Reshaping a minibinder for a YkgJ family protein

The target was a YkgJ family cysteine cluster protein from Eubacteriales, possibly a single domain of it. The binder was a 74-residue minibinder. Every structure and outcome here was computed, and none was measured.

Target sequence: MPISHLTKPDPGRENLETGSPLSPESPLPFRCAGCGSCCRGRRDLLLSGYDLYRLAVRLDLPPEVVAEGFCDRYTGPDTGFPALRLRPRKDTGGCPFLVNGRCAVHDARPLACALYPLGQTIALPEGTVSYFMQAAQCGERVSEQTLARFLTDSGITEREPIDIRWAEVCTEMMGWLASRAPSPLQLKFICRQMEKSLYFAYDRTAPFLPQFEGNVKALRRKLASLQIPRKDEPDENCNP

Starting design: MDVDEILEELKELRRRNPNGSDARVIRLRFIDNSKSSKKPFPKKIPLPIEDALRLVKVAKKRGYKIEFEIEVEE

A model of the two together, with the target as the first chain:
């Protein structure tokens, strides 16, 4: 079953182009100037576990502390799957890390910010990553830059294997939830276990990916041990 | 420094700078033992006093120990 995991740096803008994916050789005459323009008015900047981990490393804080201090934590209304987004400041409506007109965490910015002005799709199960252009509202012109060079210089190429794994695991966990019939109390417990394993349970002094894979393995065992009924399983009390 | 002492210091700093801060907490490190960390700090990040207060309150709730550093803007 083909599934696309979409990340947009500025969701909801009508000038977003969704045409053909760019090639690595495509011109991309853009460089982020760090001006903070895209930080103002951000309402829905979702974080992956790796995004949170990178912030945790940069701030030298446990991931759950970063989330509690700077993020809104919620669950998907249809899935119960945990999600995390940056919490807009009440006074400005802008990103909590916009300080004195600049991004205070630019070197650890979330994927959605690093992608600007690009959008990203990850097609599953193939793991194919595609990039598409959005209109840039800020930044500096760079006359000889390609997509490939931009992705490398922004650190996106380096993190791509992690982002693919994140998309795969999220799809697996949402699929698991969709196939099961937990009670409301069981669902609350499951959501907390997924949140801890996928977002919070990282030692910020060790590499992310080995810890992520270990956390996922342990999460699968925990979920299996709960013996949550499948939606299509026969009722054991049903007499013919 | 004890989390309660840090909280009082930050509250005093906020009281002394009601319209904005000449001082900022530039980093916090959460430590789960009594020994000071010898690791180099990452790049300094300016934190408004309200953010620092929120984080220290989280540390108190969760029982973390904190190192922090204040830099006063001139």
């Amino acid at each position: 079953m083909p599934i696309s995991h979409l990340t947009k740096p500025d969701p909801g803008r009508e000038n977003l182009e969704t045409g053909s994916p760019l090639s690595p050789e495509s011109p991309l005459p853009f460089r982020c100037a760090g001006c903070g323009s895209c930080c103002r008015g951000r309402r829905d900047l979702l974080l992956s576990g790796y995004d949170l981990y990178r912030l945790a490393v940069r701030l030298d804080l446990p991931p759950e502390v970063v989330a509690e201090g700077f993020c809104d934590r919620y669950t998907g209304p249809d899935t119960g799957f945990p999600a995390l987004r940056l919490r807009p400041r009440k006074d400005t409506g802008g990103c909590p890390f916009l300080v004195n007109g600049r991004c205070a965490v630019h070197d650890a910015r979330p994927l959605a910010c690093a992608l600007y002005p690009l959008g990203q799709t990850i097609a599953l199960p193939e793991g194919t990553v595609s990039y598409f252009m959005q209109a840039a509202q800020c930044g500096e012109r760079v006359s000889e830059q390609t997509l490939a060079r931009f992705l490398t210089d922004s650190g996106i190429t380096e993190r791509e294997p992690i982002d693919i794994r994140w998309a795969e695991v999220c799809t697996e966990m949402m699929g698991w939830l969709a196939s099961r019939a937990p009670s409301p109390l069981q669902l609350k417990f499951i959501c907390r276990q997924m949140e801890k394993s996928l977002y919070f349970a990282y030692d910020r002094t060790a590499p992310f990916l080995p810890q992520f894979e270990g956390n996922v393995k342990a999460l699968r065992r925990k979920l299996a041990s709960l013996q949550i009924p499948r939606k299509d399983e026969p009722d054991e009390n049903c007499n013919p | 420094m004890d989390v309660d002492e840090i909280l009082e210091e930050l509250k005093e700093l906020r009281r002394r700078n009601p319209n904005g801060s000449d001082a900022r907490v530039i980093r916090l490190r959460f430590i789960d033992n009594s020994k000071s960390s010898k690791k180099p700090f990452p790049k300094k990040i300016p934190l408004p006093i309200e953010d620092a207060l929120r984080l220290v309150k989280v540390a108190k709730k969760r029982g973390y120990k904190i190192e922090f550093e204040i830099e006063v803007e001139e």

The binder's second helix lay across the target, with L55 against target F70 and V58 against target V65 and E68. Along that helix, D51 formed a salt bridge with target R89, and R62 did so with target E64 and E68. From the binder's strands, F30 reached target L61, P62 and V65, while I45, P46 and L47 met target L59, V99 and F70, respectively.

Each variant was built on the best design so far, the baseline, and compared with it. Mutations always refer to the binder.

1. The first variant combined L28→M, K43→R and R62→L. L28 had grazed target L61, K43 had rested against target R58, and R62 had paired with target E64 and E68. Edited this way, the binder was predicted to bind about as strongly, and the baseline stayed. M28 only brushed the target, R43 gained a salt bridge to target D107, and L62 leaned on target E64 and V65. Either R62's salt bridges were dispensable or the new contacts made up for them.

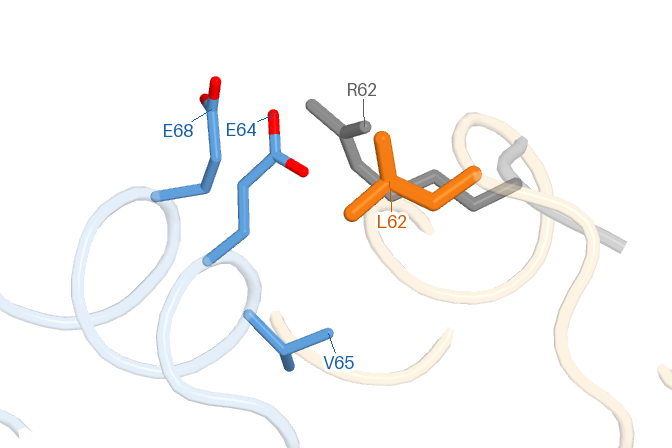
R62→L beside target E64, V65 and E68, with the old side chain gray, the new one orange and the target's residues blue. Each close-up shows one of several predicted models, with close polar atoms joined by dashes; the description keeps to bonds found in a majority of the models.

2. Next came L28→R, K61→S and Y64→L. L28 and K61 had only skimmed target L61 and E68, while loop residue Y64 had covered target P62 and V65. Carrying these mutations, the modelled complex appeared far less stable than the baseline. No reliable pose emerged. Losing the aromatic cover, or putting a charge near target L61, may have been responsible.

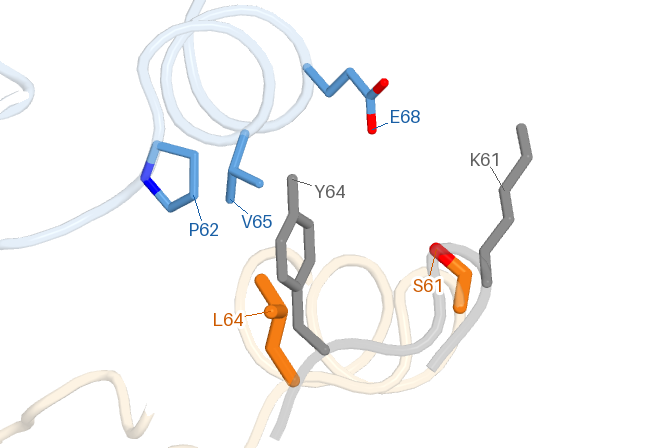
Y64→L and K61→S, with target P62, V65 and E68.

3. L28→M returned alongside L55→E and R62→Y, changing the residues by target L61, F70 and the E64/E68 pair, respectively. Honestly, this mutant looked like a big step backward in the prediction. It had no dependable placement on the target. M28 had been tolerated before, so suspicion fell mainly on L55→E, which would press a charge against an oily ring.

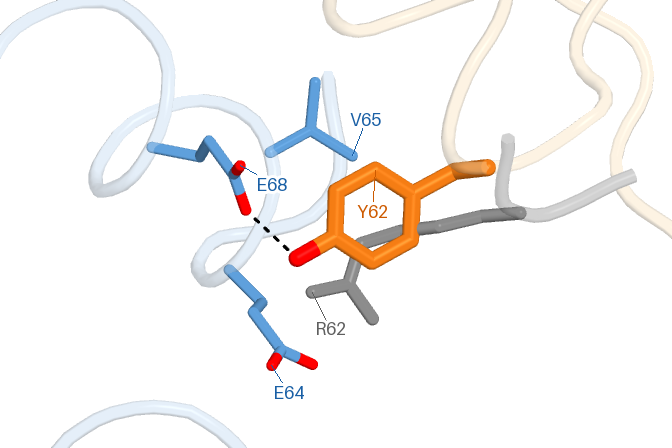
R62→Y, with target E64, V65 and E68.

4. P46→R and E69→R changed one strand residue that lay against target V99 and another with no lasting target contact. The binder was expected to hold on just as strongly, so neither was kept. R46 still met V99, probably through the hydrocarbon part of its side chain, and R69 stayed out of the interface.

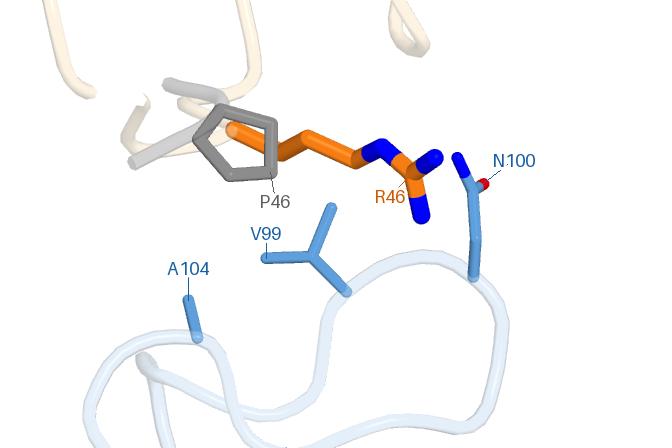
P46→R, with target V99, N100 and A104.

5. This variant made I45→L, P46→A and Y64→V, at residues that had contacted target L59, V99 and the P62/V65 patch. The computed complex appeared less stable than the baseline. Its pose was too uncertain to read. All the replacements were hydrophobic, so the trouble may have been side-chain size or shape.

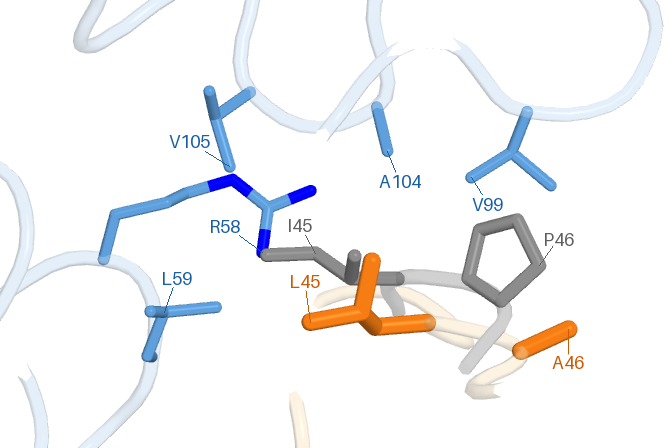
I45→L and P46→A, with target R58, L59, V99, A104 and V105.

6. P42→Q, P46→M and L55→W replaced the residues touching target D60, V99 and F70. In the model, the mutant looked like a major setback. It found no convincing pose. Position 46 had already accepted a long side chain, so tryptophan crowding the space by target F70 was a plausible cause, though P42→Q could not be excluded.

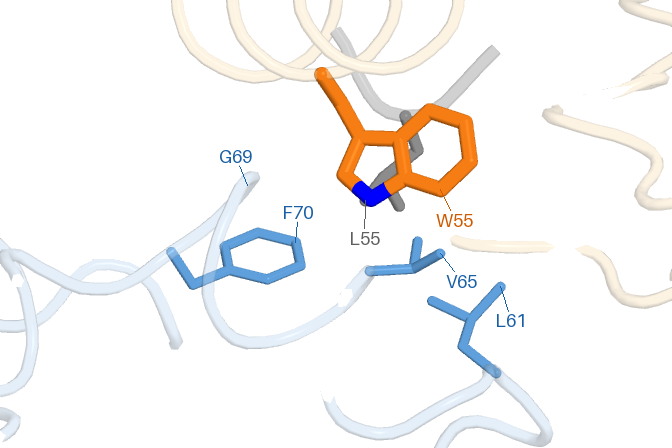
L55→W, with target L61, V65, G69 and F70.

7. F30→Y came with P48→N and A59→L. F30 had lain against target L61, P62 and V65 and hydrogen-bonded to the target at R204 through the backbone. P48 had grazed target R89, and A59 had made no steady contact. With these mutations the binder was predicted to bind more strongly, and it became the baseline. Y30 hydrogen-bonded to the backbone of target D60 and L61, the binder's new L59 reached target V65, and N48 still only brushed R89. The added hydroxyl and the larger hydrophobic side chain could both have helped.

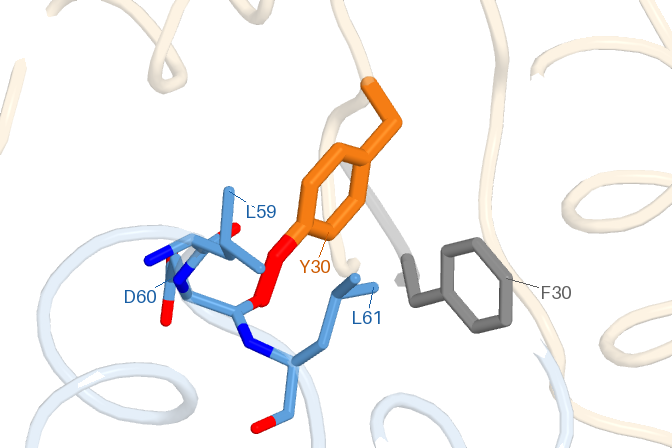
F30→Y, with target L59, D60 and L61 and the old binder laid onto the new pose.

8. I45→V and L59→D altered the binder's contacts with target L59 and V65, respectively. Carrying them, the complex appeared less stable in the prediction. V45 kept its partner, but D59 lost touch with the target. Binder Y30 also let go of target D60, and binder K61 lost a salt bridge to target E68. Aspartate probably suited the nonpolar surface around V65 poorly.

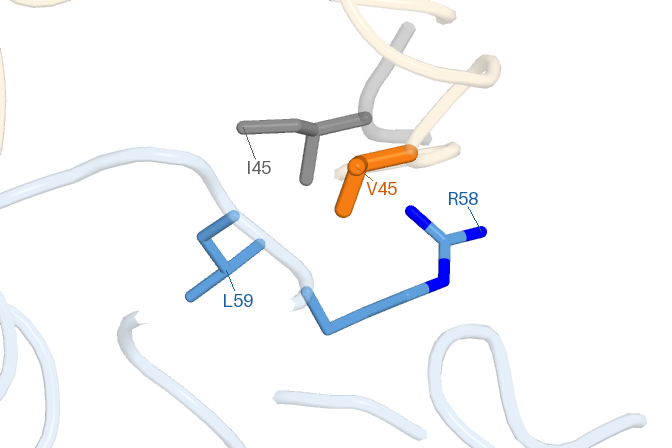
I45→V, with target R58 and L59.

9. R54→D and L55→Y changed neighbours on the second helix. R54 had leaned on target G69 and R87, and L55 on target L61 and F70. Frankly, the computed result looked like a long step backward. No trustworthy pose remained. Aspartate might have complemented R87, but any such benefit was apparently outweighed by its short reach or by tyrosine's bulk.

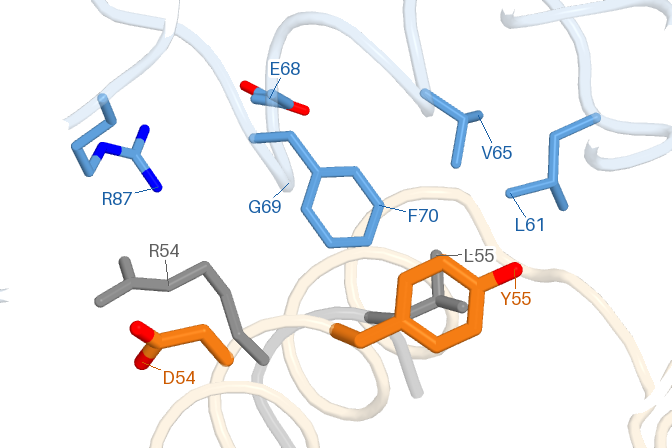
L55→Y and R54→D, with target L61, V65, E68, G69, F70 and R87.

10. S21→A and R54→A changed a light contact with target D91 and the firmer one with target G69 and R87. The edited binder was predicted to bind less strongly. A21 made no steady contact, A54 only grazed G69, and binder L59 slipped off target V65. Arginine's reach seemed to be worth more than the cost of sitting near positively charged R87.

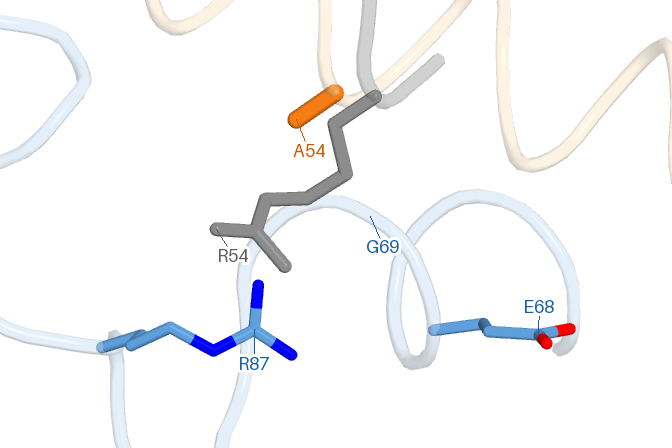
R54→A, with target E68, G69 and R87.

11. Y30→L was paired with R62→Y. Y30 had hydrogen-bonded to the backbone of target D60 and L61, and R62 had touched target E64 and formed a salt bridge with E68. The modelled complex appeared about as stable as the baseline, which was retained. L30 nestled against target L61 and P62, Y62 hydrogen-bonded to both glutamates, and binder K43 paired with target D107. Gains may have balanced losses. The tolerance of Y62 here also strengthened the case against L55→E in variant 3.

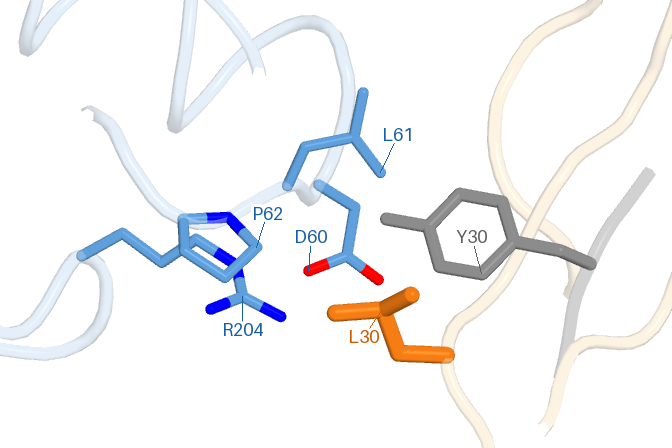
Y30→L, with target D60, L61, P62 and R204 and the old binder laid onto the new pose.

12. D51→E and L55→R changed the salt bridge to target R89 and the contact with target L61 and F70. This mutant looked far worse in the prediction, and its pose could not be pinned down. Glutamate preserved the charge at 51, so arginine in the hydrophobic site at 55 was the likelier problem.

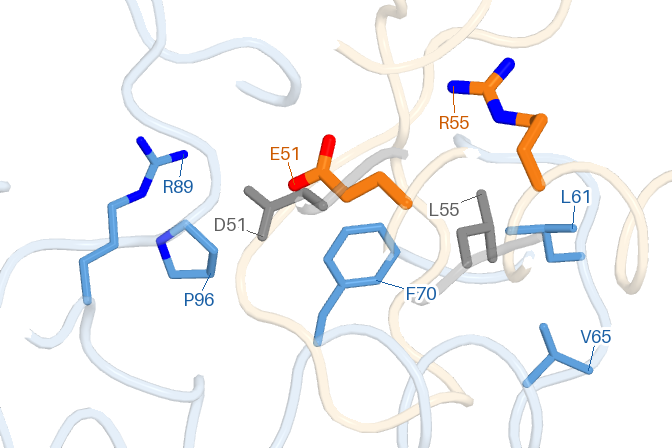
D51→E and L55→R, with target L61, V65, F70, R89 and P96 and the variant laid onto the earlier design's pose.

13. K43→R, I45→Y and R54→Y came together. K43 had skimmed target V57, R58 and D60, I45 had met target L59, and R54 had met target G69 and R87. So edited, the binder was expected to bind much less strongly. There was no reliable structure to inspect. R43 had been tolerated earlier, suggesting that one or both tyrosines fitted badly.

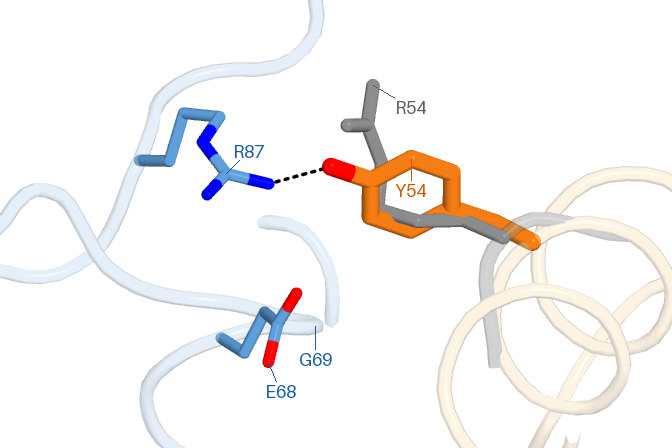
R54→Y, with target E68, G69 and R87.

14. V58→L and Y64→N followed. V58 had sat against target V65 and E68, while Y64 had covered target P62 and V65 and hydrogen-bonded to E64. With both mutations, the predicted complex appeared less stable than the baseline. L58 kept the same partners, but N64 fell out of contact, and binder K61 lost its salt bridge to target E68. As in variants 2 and 5, a smaller residue at 64 accompanied a decline, hinting that the ring mattered.

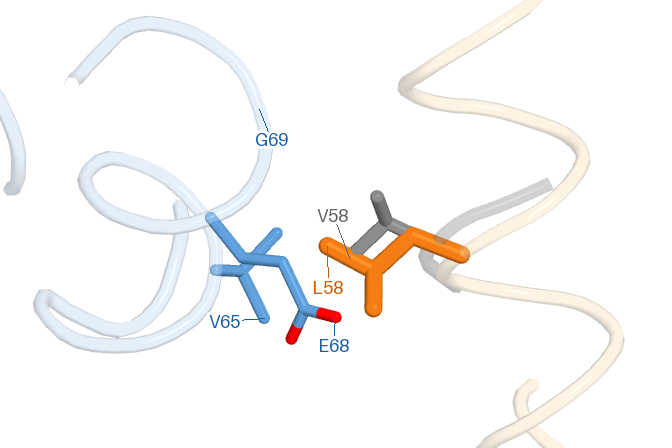
V58→L, with target V65, E68 and G69.

15. L28→Y and F68→A changed strand residues that had no steady target contact in the baseline. Honestly, this mutant looked like a large computed improvement, and it became the baseline. Y28 hydrogen-bonded to the backbone of target L59 and settled against target L61, which binder Y30 no longer rested on. A68 stayed clear of the target. Tyrosine's pairing of ring and hydroxyl was the visible explanation, although an indirect effect of F68→A remained possible.

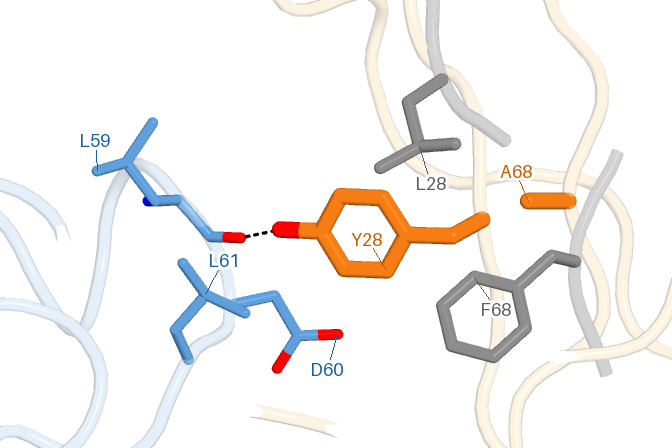
L28→Y and F68→A, with target L59, D60 and L61 and the old binder laid onto the new pose.

16. A23→P and R24→I altered the first strand, where A23 had brushed target V99 and N100 and R24 had made no lasting contact. The edited binder was predicted to bind more strongly, and both mutations were kept. P23 rested against target N100 and binder L47 gained target F97, while binder Y64 lost target V65. Proline may have improved the local fit, but the contacts revealed no role for I24.

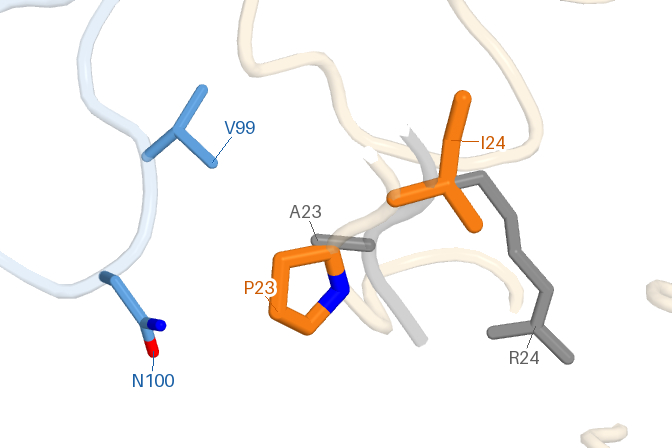
A23→P and R24→I, with target V99 and N100.

That last variant was the best overall, predicted to be far better than the start and to have a confidently placed interface. It carried A23→P, R24→I, L28→Y, F30→Y, P48→N, A59→L and F68→A.

Final design: MDVDEILEELKELRRRNPNGSDPIVIRYRYIDNSKSSKKPFPKKIPLNIEDALRLVKVLKKRGYKIEAEIEVEE

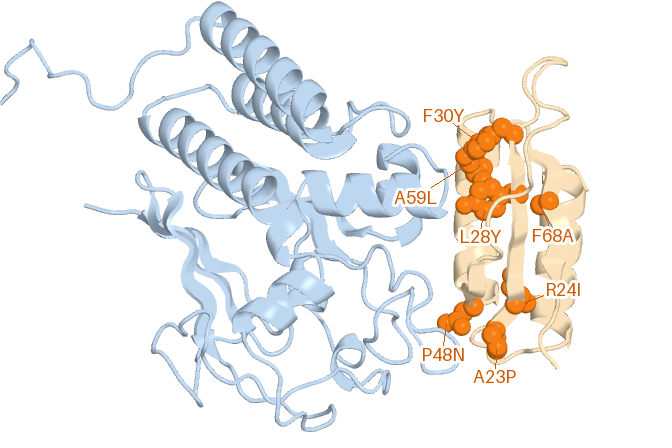
The whole final complex, with the target pale blue, the binder pale orange and the side chains that differ from the start shown as orange spheres.

The predictions favored a binder that covered the target's hydrophobic L59, L61, V65 and F70 with moderately sized aliphatic side chains: binder I45, L47, L55, V58 and L59. Around those, they favored tyrosines at binder 28 and 30 to hydrogen-bond with the backbone of target L59 and D60, though leucine at 30 was tolerated in one variant. They also favored tyrosine at 64 over target P62 and proline at 23 by target N100.

At the polar rim, the best design kept D51 opposite target R89, the long R54 against target G69 and R87, and K61 and R62 facing the target's acidic E64/E68 patch. Binder positions 43, 46 and 62 seemed to allow some variety.

The predictions argued against charged or bulky aromatic residues at binder 55, an acid at 59, a smaller residue at 64, and swapping R54 for alanine, aspartate or tyrosine. Since mutations always came in groups, each of these preferences remained an inference.